Mutating an antibody Fv against a HicB family antitoxin

Target, a bacterial type II toxin-antitoxin system HicB family antitoxin: MKKVQVIIEKNDDGLWGRIPEYPSVFTYGKTMSEVESNAIIALQLYFEELPLEWNDIEIELLMDLEQFFKINDYINVTKLARRVGINTSLLRQYARGIKYPGVRQVAKIEAGLRDIGEELVKTQLLGRPVRI

Starting Fv, with heavy (HC) and light (LC) chains each numbered sequentially: VH: EVQLLESGGGLVQPGGSLRLSCAASGFTISLYAFSWVRQAPGKGLEWVSAINVFTGATYYADSVKGRFTISRDNSKNTLYLQMNSLRAEDTAVYYCARSLGWSLYTLDLWGRGTLVTVSS VL: QSVLTQPPSVSAAPGQKVTISCSGSSSKVERLVVSWYQQLPGTAPKLLIYDNNKRRSGIPDRFSGSKSGTSATLGITGLQTGDEADYYCGTLIESTRTAVFGGGTKLTVL

This is the structural model for those sequences.
Amino acid sequence: MKKVQVIIEKNDDGLWGRIPEYPSVFTYGKTMSEVESNAIIALQLYFEELPLEWNDIEIELLMDLEQFFKINDYINVTKLARRVGINTSLLRQYARGIKYPGVRQVAKIEAGLRDIGEELVKTQLLGRPVRI
Amino acid sequence: EVQLLESGGGLVQPGGSLRLSCAASGFTISLYAFSWVRQAPGKGLEWVSAINVFTGATYYADSVKGRFTISRDNSKNTLYLQMNSLRAEDTAVYYCARSLGWSLYTLDLWGRGTLVTVSS
Amino acid sequence: QSVLTQPPSVSAAPGQKVTISCSGSSSKVERLVVSWYQQLPGTAPKLLIYDNNKRRSGIPDRFSGSKSGTSATLGITGLQTGDEADYYCGTLIESTRTAVFGGGTKLTVL
């Protein structure tokens, strides 16, 4: 299993991915899933023949907070800050790329995002209200 | 043997148009990215444009943006560069080159070039 | 204002070592990653080095690349008369997602 990190940026027409380990390799896609599958194609073209010890390739998608909020523009930054327990002004500065969080703040934000994601995965929706 | 062959160069007046072709042989273009790179007589290399054939993404140097259009035809295994509103400073040998790993600046296969002369 | 600056020319005797520099503009290049090309007279460019220090298949190990900060270097040892050529570096301008070449360096083997 070969792990490859891809750093994601949002642009006007999709998602751009850089690969720090292989800087000549770039990926692109409209969605995170497309970026992941396209990264594998780009790596195959880069090597022409993948190393034999690479049985599978696992793509790890990474992004800074400015890119995270550009990609997930439906997330209210102020409300997320309250949910996670981070100063609202500070998270807004992170979202704008004015300041950068330290390791503790990143871990706190990631833990909050993970908790929200677990709740969303469990969610089931009704088309209309249920009457007692 | 894998090759790229440019064609369509020639003499054109300022303000004119010209379309360059880059025919690929020995491989299929459909997954690769390509660049056009030009070199004025006695001068250095200048990157002009790129296309990722698989994703459809296109890129242009500021000096040609709005005047040049890169494209492809997968059925003909060929890349194109449509050049409009040509100027004397567009005079150059135009190379077609294939990217390594979809890179814009790492180009591992080059054609021999085609000369474009823009002159009254 | 050049994004990549190379010396216009360098020279050395056969068998000696030469280095060719490629300096990135600090205002346009945050993280310099270069490819190096050799252009023999009358021919298309040929990729020598990519990702700063990786040799393309078939390139002799007397060609090497390195990078420090915003400056990259192509090294050629054991110079041969056949190495007389123009050498270019190329990089990505991340902010505009465009590529750029240095102005080129003419190597003369004397």

All structures here were modelled, and every effect on binding was a prediction drawn from them, not a measurement.

1. HC W102L, HC D108Y and LC D51I, made together in the starting Fv, sharply decreased predicted affinity. HC Trp102, in CDR-H3, had packed against target Thr27 and the helical residues Asn38, Ile41, Ala42 and Leu45. LC Asp51 had hydrogen bonded to target Ser24 and Tyr46, while HC Asp108 had sat near the like charge of target Glu48. The mutant could not be placed reliably on the target. Leucine covers less surface than tryptophan and isoleucine has no polar side chain, so either could have outweighed any relief of charge repulsion. The starting Fv remained the template.

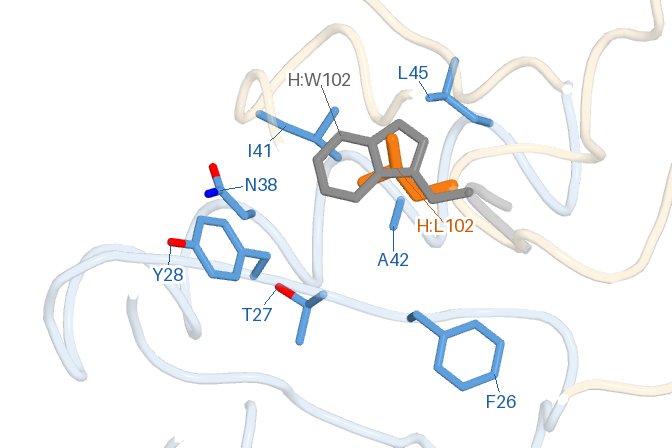
HC W102L laid onto the template's pose near target Phe26, Thr27, Ile41 and Leu45, with the old side chain gray, the new one orange and target residues blue. Only one of the repeated predictions is pictured each time, with dashes for its possible hydrogen bonds; the description keeps to bonds found in a majority of the models.

2. With HC W102M and LC R97V, the mutant was expected to be a much weaker binder and was dropped. LC Arg97, in CDR-L3, had rested on target Asn11 and Trp16, and no dependable binding geometry emerged to show what replaced those contacts. Methionine is hydrophobic but lacks the broad, rigid ring with which HC Trp102 spanned the target's strand and helix. Losing that ring was a likely cause, though the mutations were not separated.

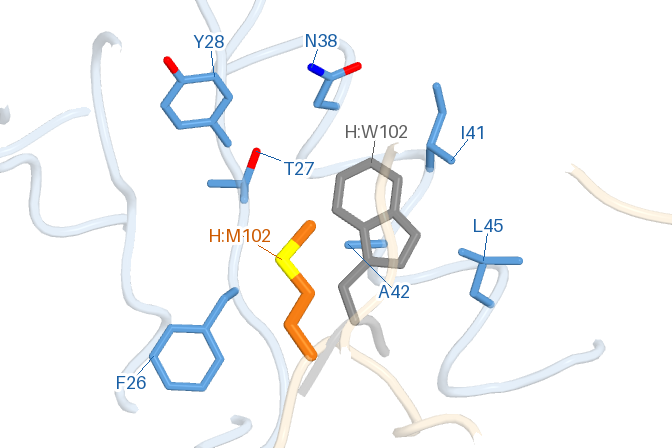
HC W102M beside target Thr27, Asn38, Ile41, Ala42 and Leu45.

3. HC A33Q, in CDR-H1, had a positive predicted effect. Neither alanine nor glutamine touched the target consistently at this stage, and nearby HC Leu31 lost its packing against target Leu45. The contacts therefore did not explain the gain. This mutant became the template.

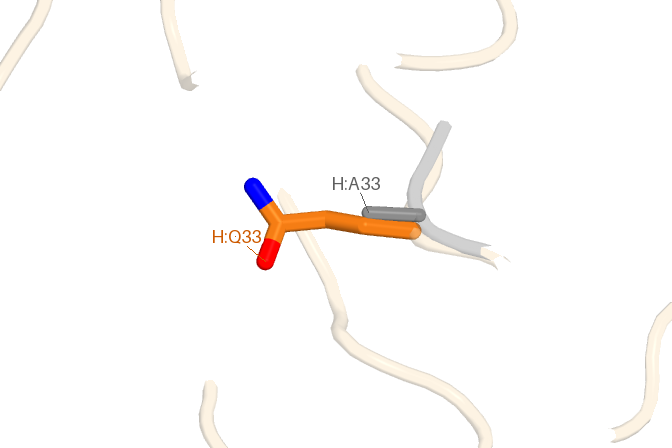
HC A33Q, with no target residue near enough to be drawn.

4. Adding HC A57I and HC L104P increased predicted affinity, and both were carried forward. In CDR-H2, Ile57 lay against target Tyr28 as alanine had, but offered more nonpolar surface. In CDR-H3, Pro104 met target Phe26, where leucine had made no lasting contact. HC Leu31 regained target Leu45, while LC Arg97 lost a salt bridge to target Glu9. Proline may have both covered the aromatic ring and stiffened the loop, but neither mutation could be credited alone.

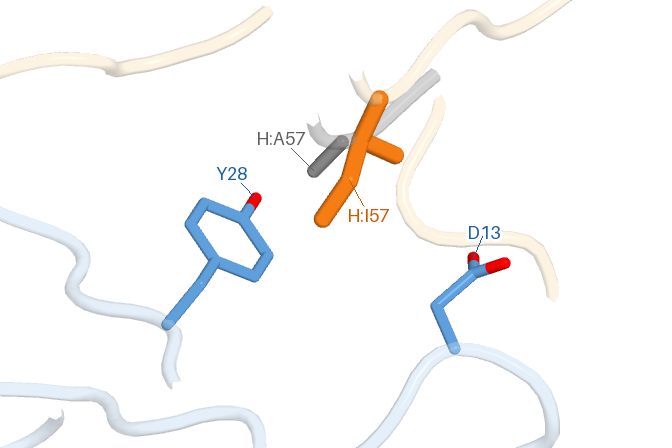
HC A57I with target Asp13 and Tyr28.

5. LC E94Y, in CDR-L3, left predicted affinity about the same. Glutamate had formed a salt bridge with target Arg18. Tyrosine instead hydrogen bonded to target Glu9 and Arg18, and packed against both and target Trp16. The broader contact apparently only paid for the lost ion pair, and the template kept LC Glu94.

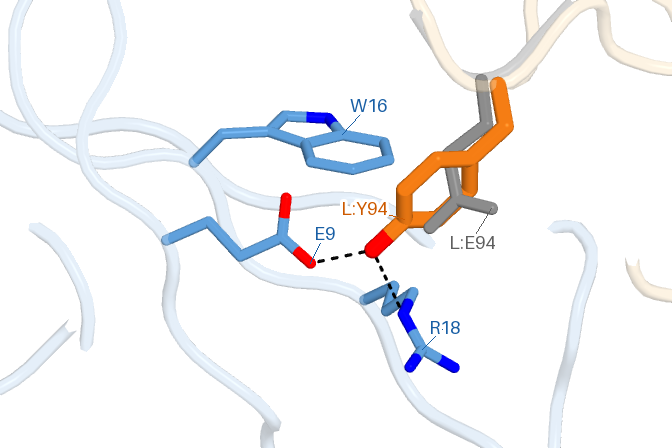
LC E94Y among target Glu9, Trp16 and Arg18.

6. The HC G101Q mutant was far inferior by the score and was not kept. HC Gly101 had made a main-chain hydrogen bond with the backbone of target Phe26, holding CDR-H3 close to a target strand. With glutamine, the model gave no trustworthy complex. Such a close approach probably left no room for a long side chain, or required backbone angles that glycine adopts most easily.

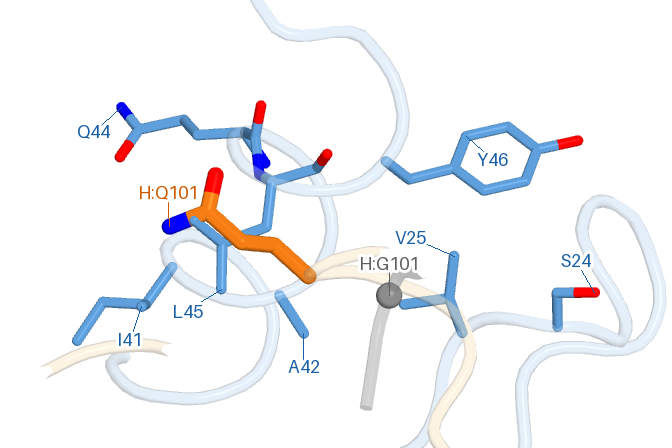
HC G101Q laid onto the template's pose near target Val25, Ala42, Leu45 and Tyr46.

7. HC F54L, combined with the reversions HC Q33A and HC P104L, had a negative predicted effect. HC Phe54 had packed against target Ile41, whereas leucine only grazed target Asn38 and Ile41. HC Ala33 lost the glutamine's faint contact with target Tyr28, although HC Leu104 still reached target Phe26. That target residue lost its hydrogen bond to HC Gly101 and its packing with HC Ser103, while LC Arg56 gained a salt bridge to target Glu48. Thinner coverage of the helix and a looser CDR-H3 were both plausible causes. The template was unchanged.

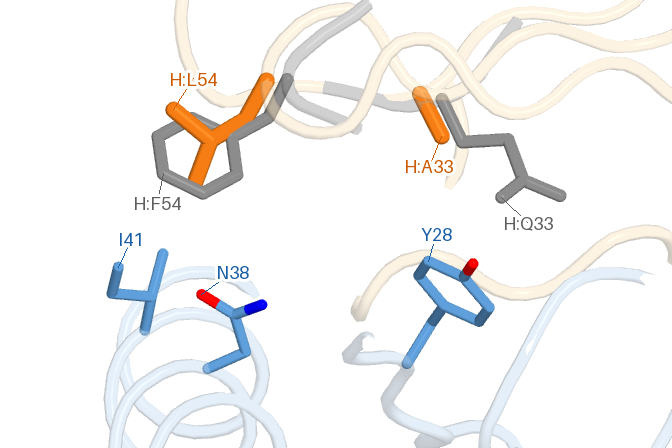
HC F54L and HC Q33A with target Tyr28, Asn38 and Ile41.

8. Together, HC T55V, HC I57K and HC P104L were roughly neutral by the score. HC Val55 packed against target Tyr28, which threonine had only brushed. HC Lys57 kept contact with the same ring and added a salt bridge to target Asp13, but HC Leu104 gave up the proline's contact with target Phe26. LC Arg97 also traded packing with target Asn11 for a salt bridge to target Glu9. Gains in CDR-H2 may have cancelled a loss in CDR-H3. None of the three was adopted here.

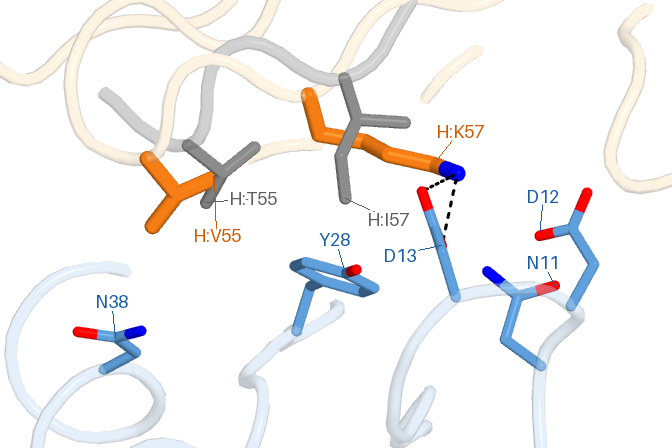
HC I57K and HC T55V near target Asn11, Asp13, Tyr28 and Asn38.

9. Pairing LC E30D with LC E94Y made no appreciable difference to predicted affinity. LC position 30, in CDR-L1, had no stable target contact with either acid. LC Tyr94 again replaced the salt bridge to target Arg18 with hydrogen bonds and packing around target Glu9, Trp16 and Arg18. The match to mutant 5 suggested that shortening the acid mattered little, and the template stood.

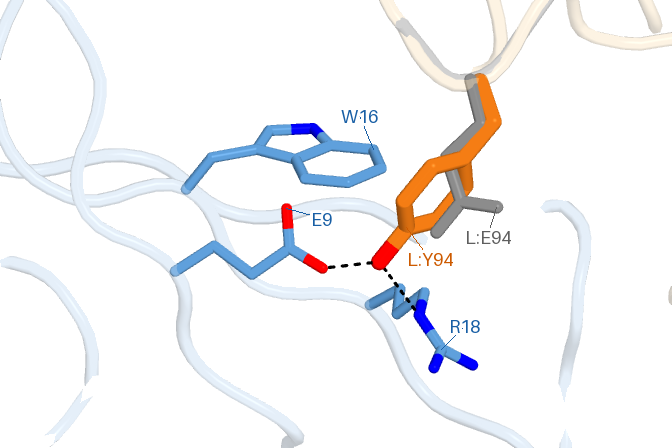
LC E94Y in the double mutant, with target Glu9, Trp16 and Arg18.

10. Predicted affinity decreased with LC V33L, in CDR-L1. Both valine and leucine lay against target Pro23, and LC Asp51 gained packing with target Ser24, so the contacts offered no clear reason. The compact, beta-branched valine may simply have fitted better beside this target loop. It stayed in the template.

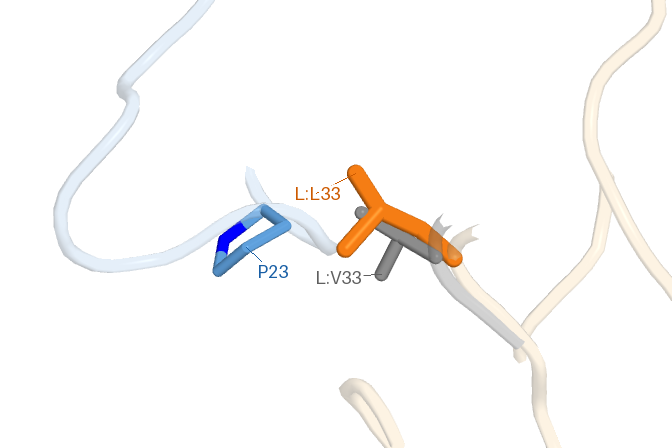
LC V33L next to target Pro23.

11. HC G101E had a strongly negative predicted effect and was discarded. Where glycine had hydrogen bonded to the backbone of target Phe26, glutamate left the placement of the Fv uncertain. Because neutral glutamine had fared similarly, bulk or backbone geometry was a likelier explanation than charge.

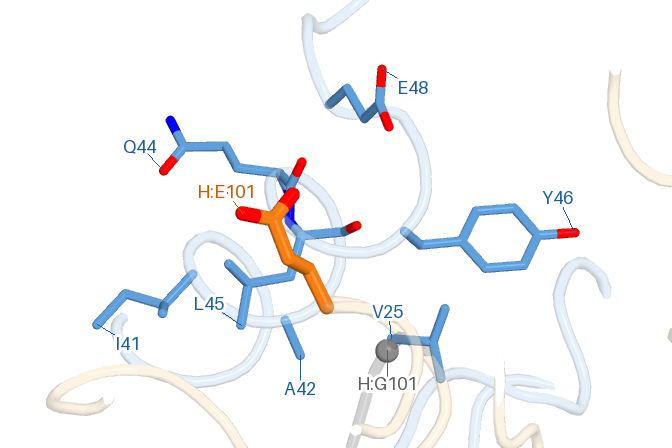
HC G101E laid onto the template's pose near target Val25, Leu45, Tyr46 and Glu48.

12. The mutant carrying HC S103G and LC L92I was expected to be a weaker binder than the template, which was retained. HC Gly103 preserved the backbone hydrogen bond to target Ser24 but lost the serine's packing against target Ser24 and Phe26. LC Ile92 still touched target Phe26 but, unlike leucine, missed target Trp16. Among other shifts, LC Lys54 lost its hydrogen bond to target Tyr46. Each mutation removed some packing, so either could have contributed.

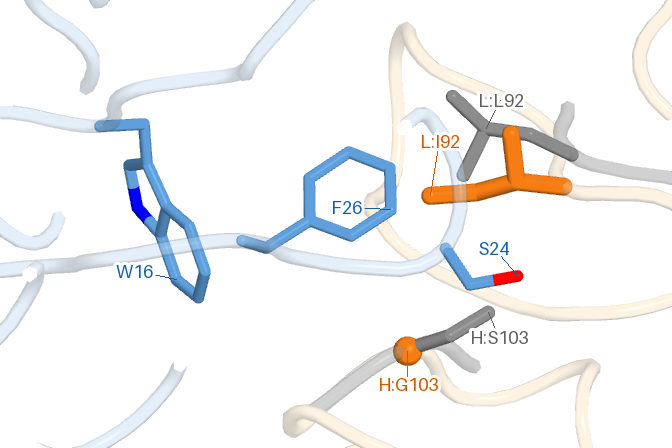
HC S103G and LC L92I with target Trp16, Ser24 and Phe26.

13. HC Y59S, HC T106N and LC L92F gave a mutant that was inferior by the score. HC Tyr59 had packed against and hydrogen bonded to target Tyr28, and the short serine did neither. HC Asn106 kept a hydrogen bond to target Ser24 without the threonine's packing, and LC Phe92 held target Phe26 but not Trp16. Despite some new contacts, the backbone-to-backbone bonds from HC Gly101 and Ser103 to target Phe26 and Ser24 disappeared. This suggested that CDR-H3 had shifted along the strand, and the mutations were set aside.

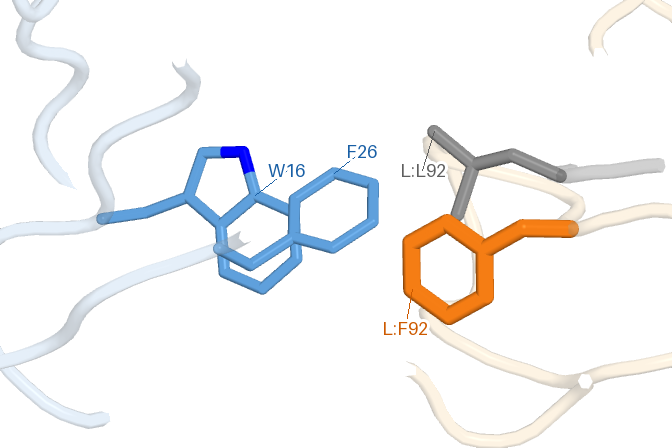
LC L92F beside target Trp16 and Phe26.

14. HC Y32L with HC P104M greatly decreased predicted affinity. HC Leu32 still packed against target Leu45, as tyrosine had, but HC Met104 lost the proline's contact with target Phe26. The backbone pairing of HC Gly101 and Ser103 was lost again, as was the contact between HC Trp102 and target Thr27. The tyrosine, the proline or both may have helped hold CDR-H3 in place. The template kept both.

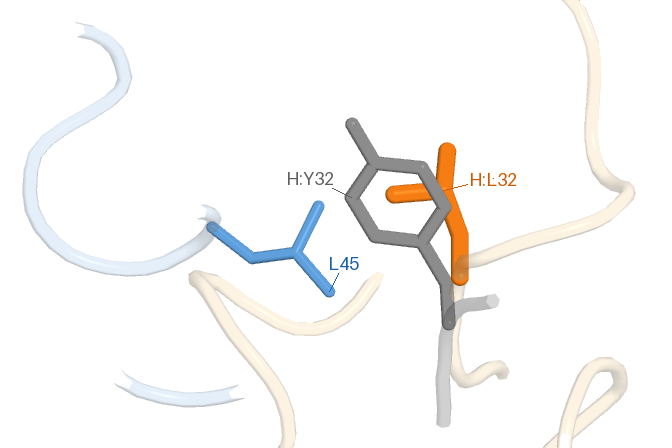
HC Y32L next to target Leu45.

15. Combining HC P104L, LC D51L and LC R97E produced what was expected to be a far weaker binder, so the template stayed. The Fv sat differently on the target. LC Leu51 touched target Phe26 in place of the aspartate's hydrogen bonds to target Ser24 and Tyr46. LC Arg97 had packed against target Asn11 and Trp16 and paired with target Asp13, whereas glutamate merely skimmed target Pro23. HC Leu104 made no persistent contact. Losing the polar network and bringing an acid toward an acidic part of the target were both plausible causes.

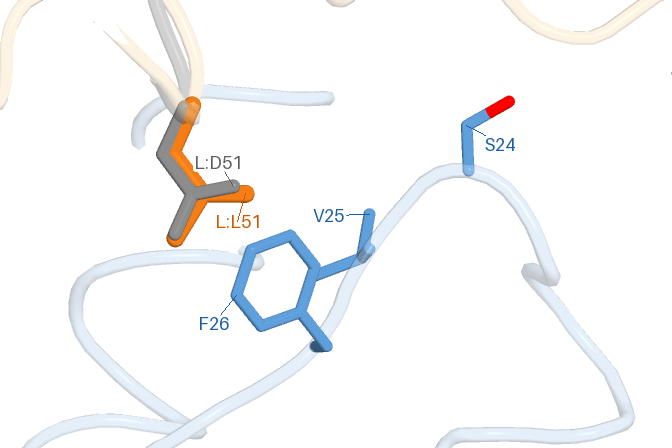
LC D51L, with the template laid onto the mutant's pose, near target Ser24, Val25 and Phe26.

16. The mutant with HC T55V, LC K28I and LC R97V was superior by the score, and all three mutations were kept. HC Val55 again turned a glancing contact with target Tyr28 into packing, and HC Trp102 gained a backbone hydrogen bond to that residue. LC Val97 stayed on target Trp16 while giving up target Asn11 and the salt bridge to Asp13. LC position 28 had no steady contact before or after. Nonpolar packing on the aromatic rings may have helped, though no mutation was isolated. The tolerance of LC Val97 here also pointed to HC W102M as the main liability in mutant 2.

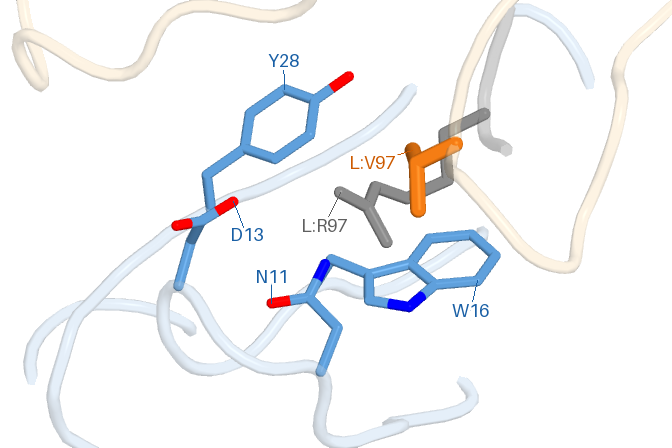
LC R97V with target Asn11, Asp13, Trp16 and Tyr28.

Mutant 16 was the best design overall, carrying HC A33Q, T55V, A57I and L104P and LC K28I and R97V. It was expected to be a much stronger binder than the starting Fv, and its interface was modelled with confidence.

Final Fv: VH: EVQLLESGGGLVQPGGSLRLSCAASGFTISLYQFSWVRQAPGKGLEWVSAINVFVGITYYADSVKGRFTISRDNSKNTLYLQMNSLRAEDTAVYYCARSLGWSPYTLDLWGRGTLVTVSS VL: QSVLTQPPSVSAAPGQKVTISCSGSSSIVERLVVSWYQQLPGTAPKLLIYDNNKRRSGIPDRFSGSKSGTSATLGITGLQTGDEADYYCGTLIESTVTAVFGGGTKLTVL

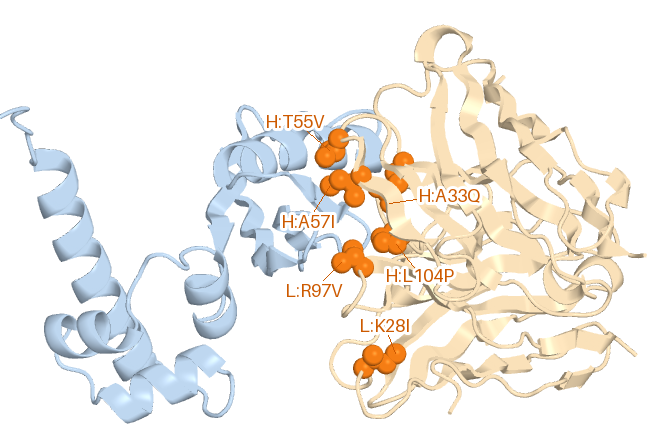
The whole final complex, with the target pale blue, the Fv pale orange and side chains that differ from the start as orange spheres.

Against this target, the predictions favored a CDR-H3 whose backbone paired with target Ser24 and Phe26. The preferred loop had glycine at HC 101, a large tryptophan ring spanning strand and helix at HC 102, serine at HC 103 and proline at HC 104. HC Tyr105 added cover over target Phe26, and HC Thr106 hydrogen bonded to target Ser24.

Around that core, they favored aromatic or aliphatic side chains on the target's nonpolar surfaces: HC Leu31, Tyr32 and Phe54 on the helix at Ile41 and Leu45, HC Val55 and Tyr59 on Tyr28, LC Leu92 and Val97 on Trp16, and a compact LC Val33 on Pro23. The hydroxyls of target Ser24 and Tyr46 were matched by a polar partner, LC Asp51. HC Gln33 was also favored and ended up against target Tyr28, although its benefit appeared before that contact did.

The predictions argued most directly against long side chains at HC 101 and leucine at LC 33. Combined mutants also argued against shrinking HC Trp102, making LC 51 hydrophobic, or replacing the aromatics at HC 32, 54 and 59. Extra peripheral contacts or salt bridges did not reliably raise predicted affinity, whereas every mutant that lost the CDR-H3 backbone pairing was predicted to bind more weakly.